# Fitting a nanobody to ThiS

The surface this nanobody covers is built from a helix with exposed leucines and glutamines, the edge of a neighbouring strand, and the polar loop that joins them. It belongs to ThiS, a thiamine biosynthesis protein from Alteromonadaceae. Every structure and outcome here reflects how a prediction model sees the interface, and none comes from a lab measurement.

The target sequence: MIPVFINGQALKVDENLNLQQVLLLATEPLQLDLANIAVAFNQHIVPKSQWSEQGCREGDQIDVFSAVAGG

The starting nanobody: QVQLQESGGGLVQPGGSLRLSCAASGRTSNTAANSWFRQAPGKEREFVATASASISTTFYADSVQGRFTVSRDNAKNTVYLQMNSLKPEDTAVYYCAIHRRKSPYDTESYWGQGTQVTVSS

In silico complex, binder last:
């Protein structure tokens, strides 16, 4: 189990999970709508099509924002 | 606290189909998601599929998109992976996992023992 940080909030997850799985686990506690968000992974935007290819490591910083334009 | 039993693996020809089962027992309350991973000999474990507990939200690896489908039978506490149009590169040991919430920000993961899928002519 490792901590990753989503908008500064620590979430403990299995180290084998990718970004897409981590975001799925965060949907309830952070009330995320995965269809309508943008994600920065360690300060780099990760497009939705690449979430399942992005692995996570201890201490990774994930920033989630509303997808405002085009919503 | 959670025990997982995979089944349904075997030998199949290219283009064939298999359905894997992942039967869960023990404390499965607060399940957030179910996942499938696979590992071929000498390779890193790779993501196959994840589904929310209600199966309303699903994600698949690009390599299996359109060929594999996750489903769930809540009465049997069992998750399935339907694998169609199988290719030799799908040959691997397949593992299921359950991801539970202990609290909103603290999760646990439980893994099955794996079931072998071999796709060969």
């Amino acid at each position: 189990m490792i901590p990753v940080f989503i908008n500064g909030q620590a979430l403990k997850v299995d180290e084998n999970l990718n970004l897409q799985q981590v975001l799925l686990l965060a949907t309830e506690p952070l009330q995320l709508d995965l269809a309508n968000i943008a994600v920065a992974f360690n300060q780099h935007i990760v497009p939705k099509s690449q979430w399942s290819e992005q692995g996570c490591r201890e201490g990774d910083q994930i920033d989630v924002f509303s997808a405002v334009a085009g919503g | 606290q959670v025990q997982l039993q995979e089944s349904g693996g075997g030998l199949v020809q290219p283009g064939g189909s298999l359905r894997l089962s992942c039967a869960a027992s023990g404390r499965t309350s607060n399940t957030a998601a179910n996942s499938w991973f696979r590992q071929a000999p000498g390779k890193e474990r790779e993501f196959v599929a994840t589904a929310s507990a209600s199966i309303s939200t699903t994600f698949y690896a690009d390599s299996v998109q359109g060929r594999f489908t996750v489903s769930r039978d809540n009465a049997k506490n069992t998750v399935y992976l339907q694998m169609n149009s199988l290719k030799p590169e799908d040959t691997a040991v397949y593992y299921c996992a359950i991801h539970r919430r202990k609290s909103p920000y603290d999760t646990e993961s439980y893994w099955g023992q794996g079931t072998q899928v071999t796709v060969s002519s």

Residues are numbered sequentially along each chain, without an antibody scheme. All edits are to the binder, whose three variable loops are CDR1, CDR2 and CDR3. Each design is built from, and compared with, the best so far, called the parent.

Design 1. The edit is A to I at position 33 in CDR1, where alanine only grazes target L24 and L25. Predicted binding rises, and this design becomes the parent. Isoleucine rests against both leucines and target Q21. Covering this greasy part of the helix probably outweighs the loss of the binder's hydrogen bonds to Q21 and its salt bridge with target E28.

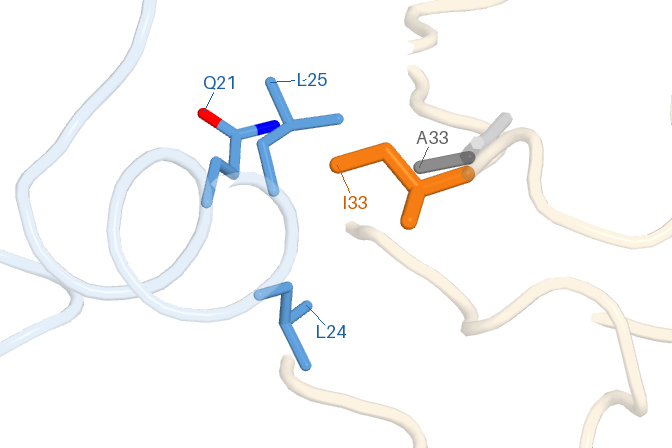
A to I at position 33, with the old side chain gray, the new one orange, and target Q21, L24 and L25 blue. These views use one predicted model apiece and draw its polar contacts as dashes; some don't hold up in repeat predictions, and the text doesn't count them.

Design 2. Here I to H at position 33 is examined, replacing the isoleucine on target Q21, L24 and L25. Modelled binding is greatly diminished, so isoleucine stays. The model cannot place the binder reliably; a flat, polar ring presumably suits the leucines poorly.

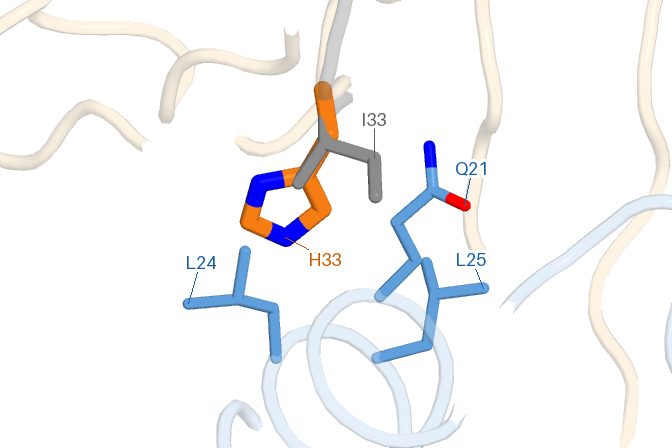
I to H at position 33, overlaid on the parent's pose beside target Q21, L24 and L25.

Design 3. This binder combines I to A at position 33, S to T at position 52 and I to L at position 55. Of the old residues, only I33 steadily touches the target, on its helix. The design is predicted to underperform the parent badly. Binder A33 and T52 merely brush target L24, and L55 finds no lasting partner. Losing the isoleucine at 33 is a likely cause, though the edits are not separated.

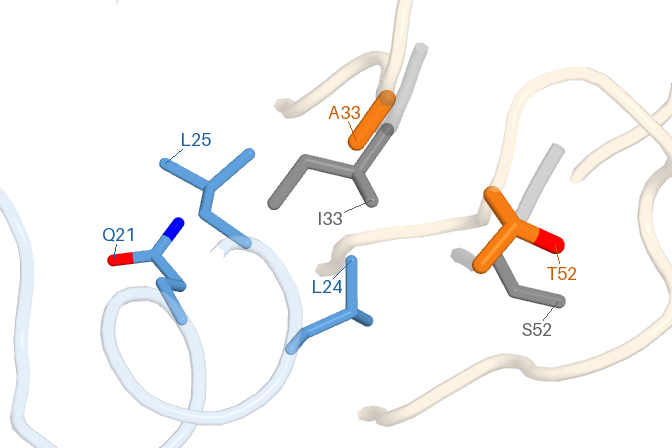
I to A at position 33 and S to T at position 52, with target Q21, L24 and L25.

Design 4. Next comes S to N at position 109 in CDR3, where serine sits against target D14 and hydrogen bonds to it. Binding drops sharply, per the model. The binder shifts, leaving asparagine against target F65. The space beside D14 may be too tight for a larger side chain.

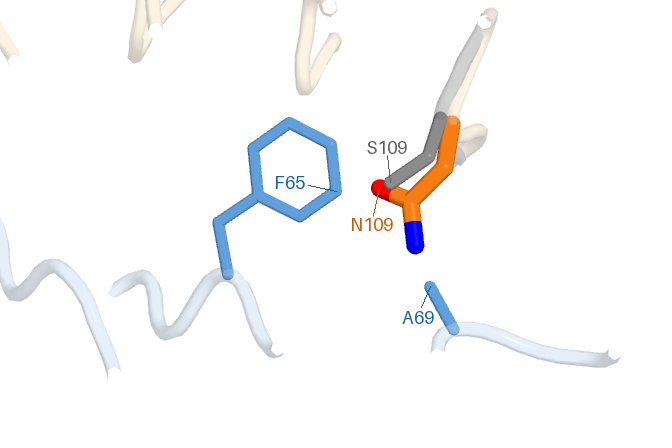
S to N at position 109, with the parent overlaid on the new pose near target F65 and A69.

Design 5. Here the edit is T to R at position 50 in CDR2, where threonine leans on target Q21. Predicted binding is diminished. Arginine hydrogen bonds to target Q20 and lies along Q20, Q21 and L24, while binder F59 loses its contact with L24. The long side chain seems to gain its contacts at a neighbour's expense.

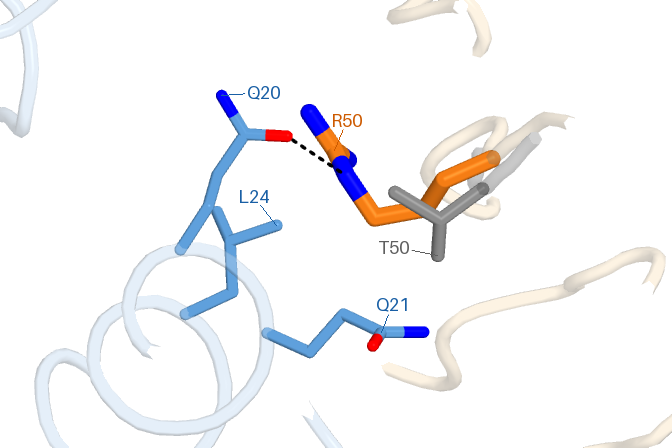
T to R at position 50, with target Q20, Q21 and L24.

Design 6. This binder carries R to M at position 100, T to L at position 107 and S to Y at position 109. In the parent, R100 grazes target L25, T107 touches target L11 and hydrogen bonds to the K12 backbone, and S109 bonds to target D14. The design falls far below the parent in predicted binding. No dependable pose emerges to assign blame, but replacing two small hydrogen-bonding residues with bulky ones plausibly spoils the fit.

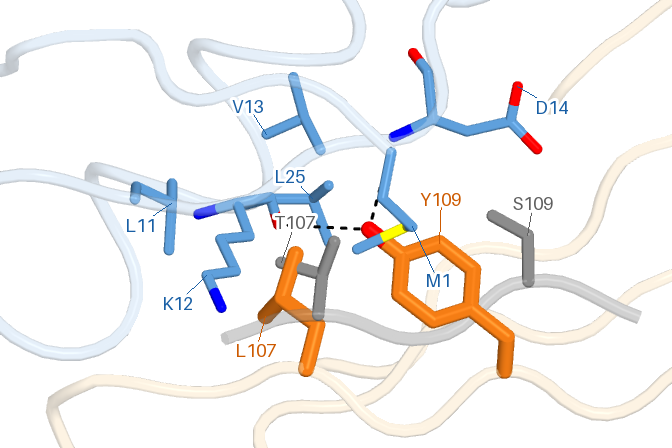
T to L at position 107 and S to Y at position 109, near target L11, K12, D14 and L25.

Design 7. The edit is A to V at position 32 in CDR1, where alanine has no consistent target contact. Binding rises, per the model, and valine is carried forward. It reaches target L25 and E28, probably extending the hydrophobic patch formed by binder I33.

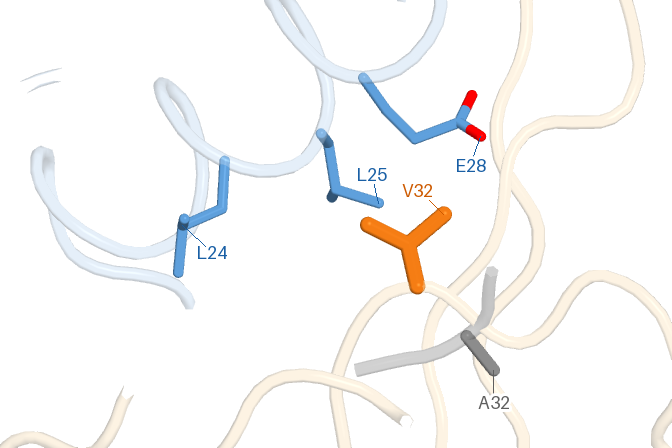
A to V at position 32, with target L24, L25 and E28.

Design 8. Here T to Y at position 107 is examined. Threonine touches target L11 and L25 and holds the K12 backbone through both its own backbone and its hydroxyl. Computed binding is greatly diminished. Tyrosine keeps the leucine contacts and backbone pairing, but its hydroxyl bonds to the target L25 backbone instead. Binder R101 loses its own bond there, along with its contact with target P29. A short hydroxyl side chain appears better suited to the strand edge.

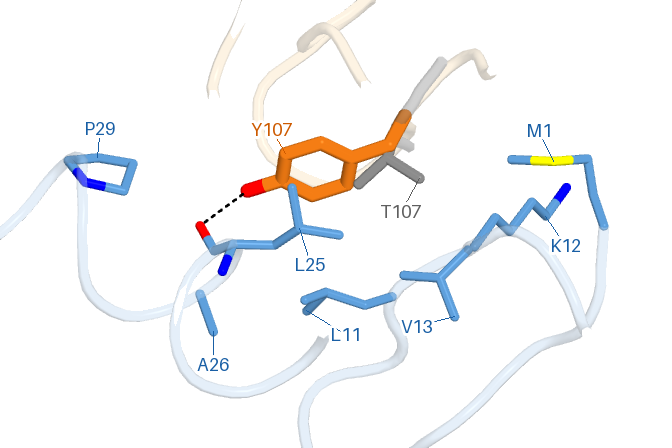
T to Y at position 107, near target L11, K12, L25 and P29.

Design 9. This binder has V to F at position 32, replacing the valine against target L25 and E28. It is predicted to underperform the parent. Phenylalanine loses L25 and only skims E28, suggesting that the ring is too large to settle where valine does.

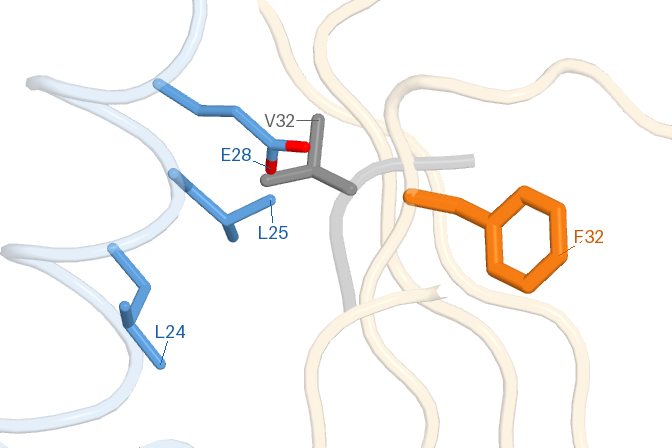
V to F at position 32, with target L24, L25 and E28.

Design 10. Next is T to N at position 50, where threonine rests on target Q21. Predicted binding drops steeply. Asparagine hydrogen bonds to target Q20 but gives up Q21. As with arginine, a bond to Q20 seems a poor exchange for threonine's compact, branched shape.

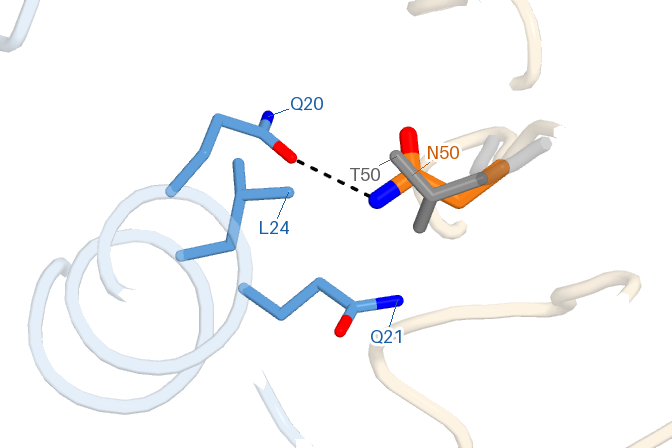
T to N at position 50, with target Q20, Q21 and L24.

Design 11. Here the edit is S to E at position 109, where serine lies against target D14. Modelled binding is much diminished, and the binder's placement becomes uncertain. Glutamate would bring both bulk and negative charge next to an aspartate, so crowding and repulsion are plausible causes.

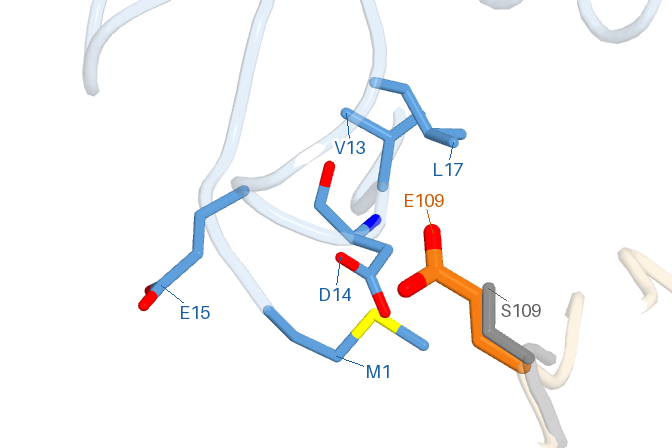
S to E at position 109, overlaid on the parent's pose near target D14, E15 and L17.

Design 12. This binder has S to T at position 103 in CDR3, where serine lightly brushes target L11. It roughly matches the parent in predicted binding, and the edit is not kept. Threonine makes no persistent contact, so the position probably contributes little.

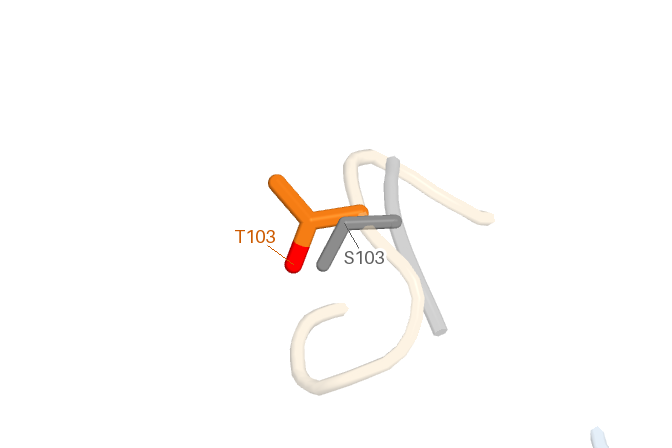
S to T at position 103, with no target residue near enough to draw.

Design 13. The edits are S to N at position 52, T to R at position 57 and S to Q at position 109. Of the old residues, only S109 has a steady partner, target D14. Binding drops sharply, per the model. The binder adopts a different pose, with N52 and R57 grazing target I45, while Q109 meets target F65 and bonds to the V64 backbone. Earlier results make position 109 the suspect, though this design cannot prove it.

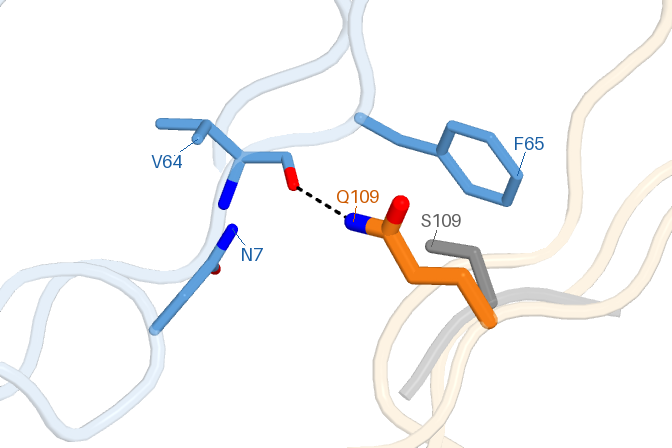
S to Q at position 109, with the parent overlaid on the new pose near target N7, V64 and F65.

Design 14. Here P to S at position 104 is examined, where a CDR3 proline skims target Q9, A10 and L11. Predicted binding is essentially unaffected, and proline stays. Serine's backbone hydrogen bonds to Q9, but such a peripheral bond may do little more than replace one to water.

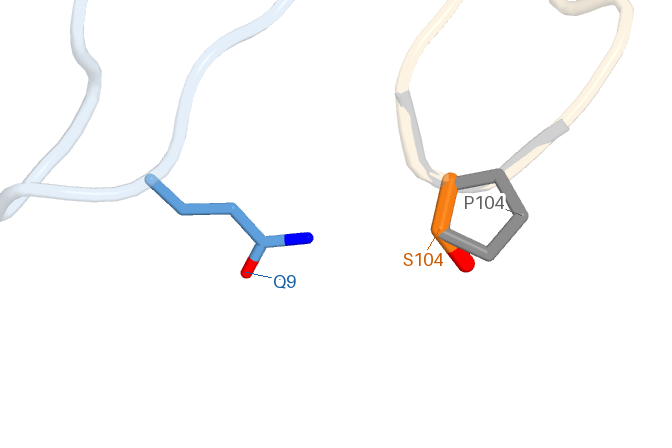
P to S at position 104, with target Q9.

Design 15. This binder combines S to N at position 52, I to F at position 55 and T to R at position 57, all CDR2 sites without stable target contacts. It is predicted to outbind the parent, and all three edits are kept. Asparagine touches and hydrogen bonds to target E28, arginine forms a salt bridge with it, and phenylalanine finds no steady partner. Engaging that acidic side chain likely helps, though no single edit can take the credit. The result also strengthens the case against the glutamine in design 13.

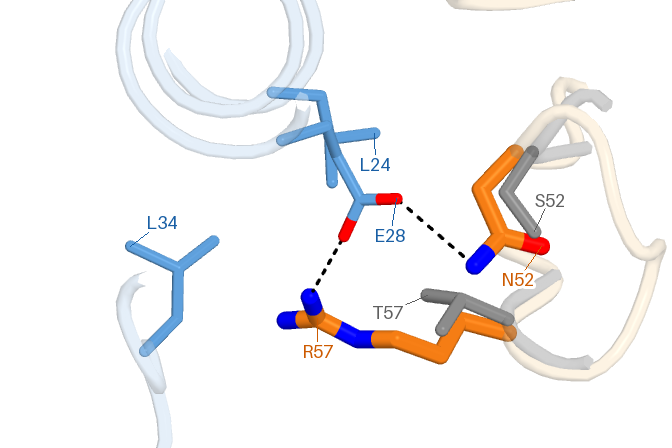
T to R at position 57 and S to N at position 52, with target L24, E28 and L34.

Design 16. The edit is T to Y at position 50, again replacing the threonine on target Q21. Predicted binding drops heavily, and threonine stays. There is no trustworthy pose to inspect, but the result fits a site with little room for anything larger.

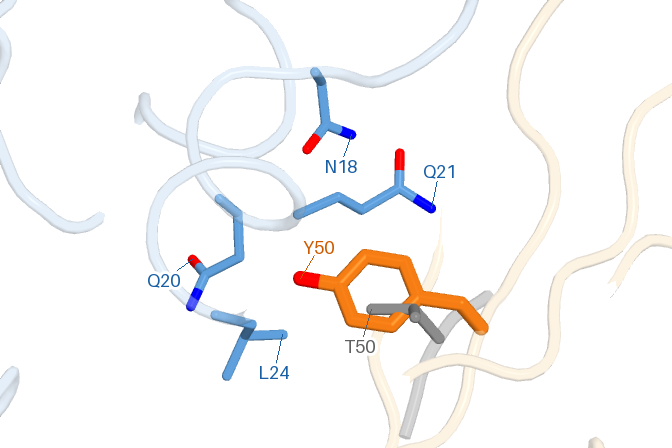
T to Y at position 50, with target N18, Q20, Q21 and L24.

The best binder overall is design 15, predicted to bind far better than the start. It differs by V32, I33, N52, F55 and R57.

Its sequence: QVQLQESGGGLVQPGGSLRLSCAASGRTSNTVINSWFRQAPGKEREFVATANASFSRTFYADSVQGRFTVSRDNAKNTVYLQMNSLKPEDTAVYYCAIHRRKSPYDTESYWGQGTQVTVSS

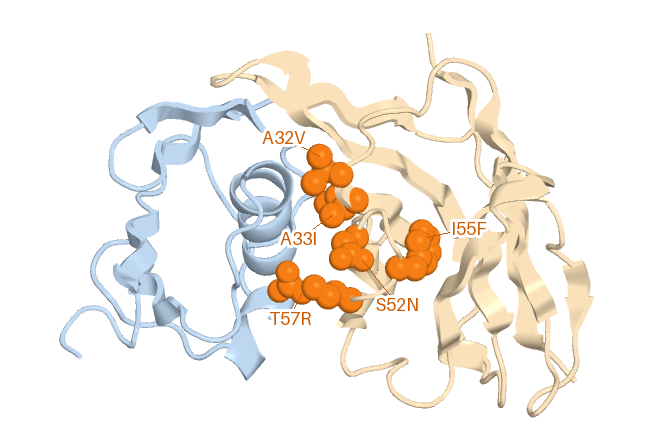
The final complex, with the target pale blue, the binder pale orange, and side chains that differ from the start as orange spheres.

On the target helix, the predictions favor medium-sized, branched hydrophobic side chains: binder V32 and I33 together cover target L24 and L25. Alanine does less well at either position, as do phenylalanine at 32 and histidine at 33. Near target E28, they favor a hydrogen bond donor and a positive charge, supplied by binder N52 and R57, although that gain is seen only alongside F55.

Elsewhere, the predictions favor keeping small hydroxyl residues: binder T50 against target Q21, T107 along the target K12 backbone, and S109 beside target D14. Larger side chains at these three positions are best avoided, even when they offer new hydrogen bonds. Binder F37, F47, F59, H99, R101, Y105 and W111 also carry the modelled interface but are untested, while the modest edits at 103 and 104 make little predicted difference.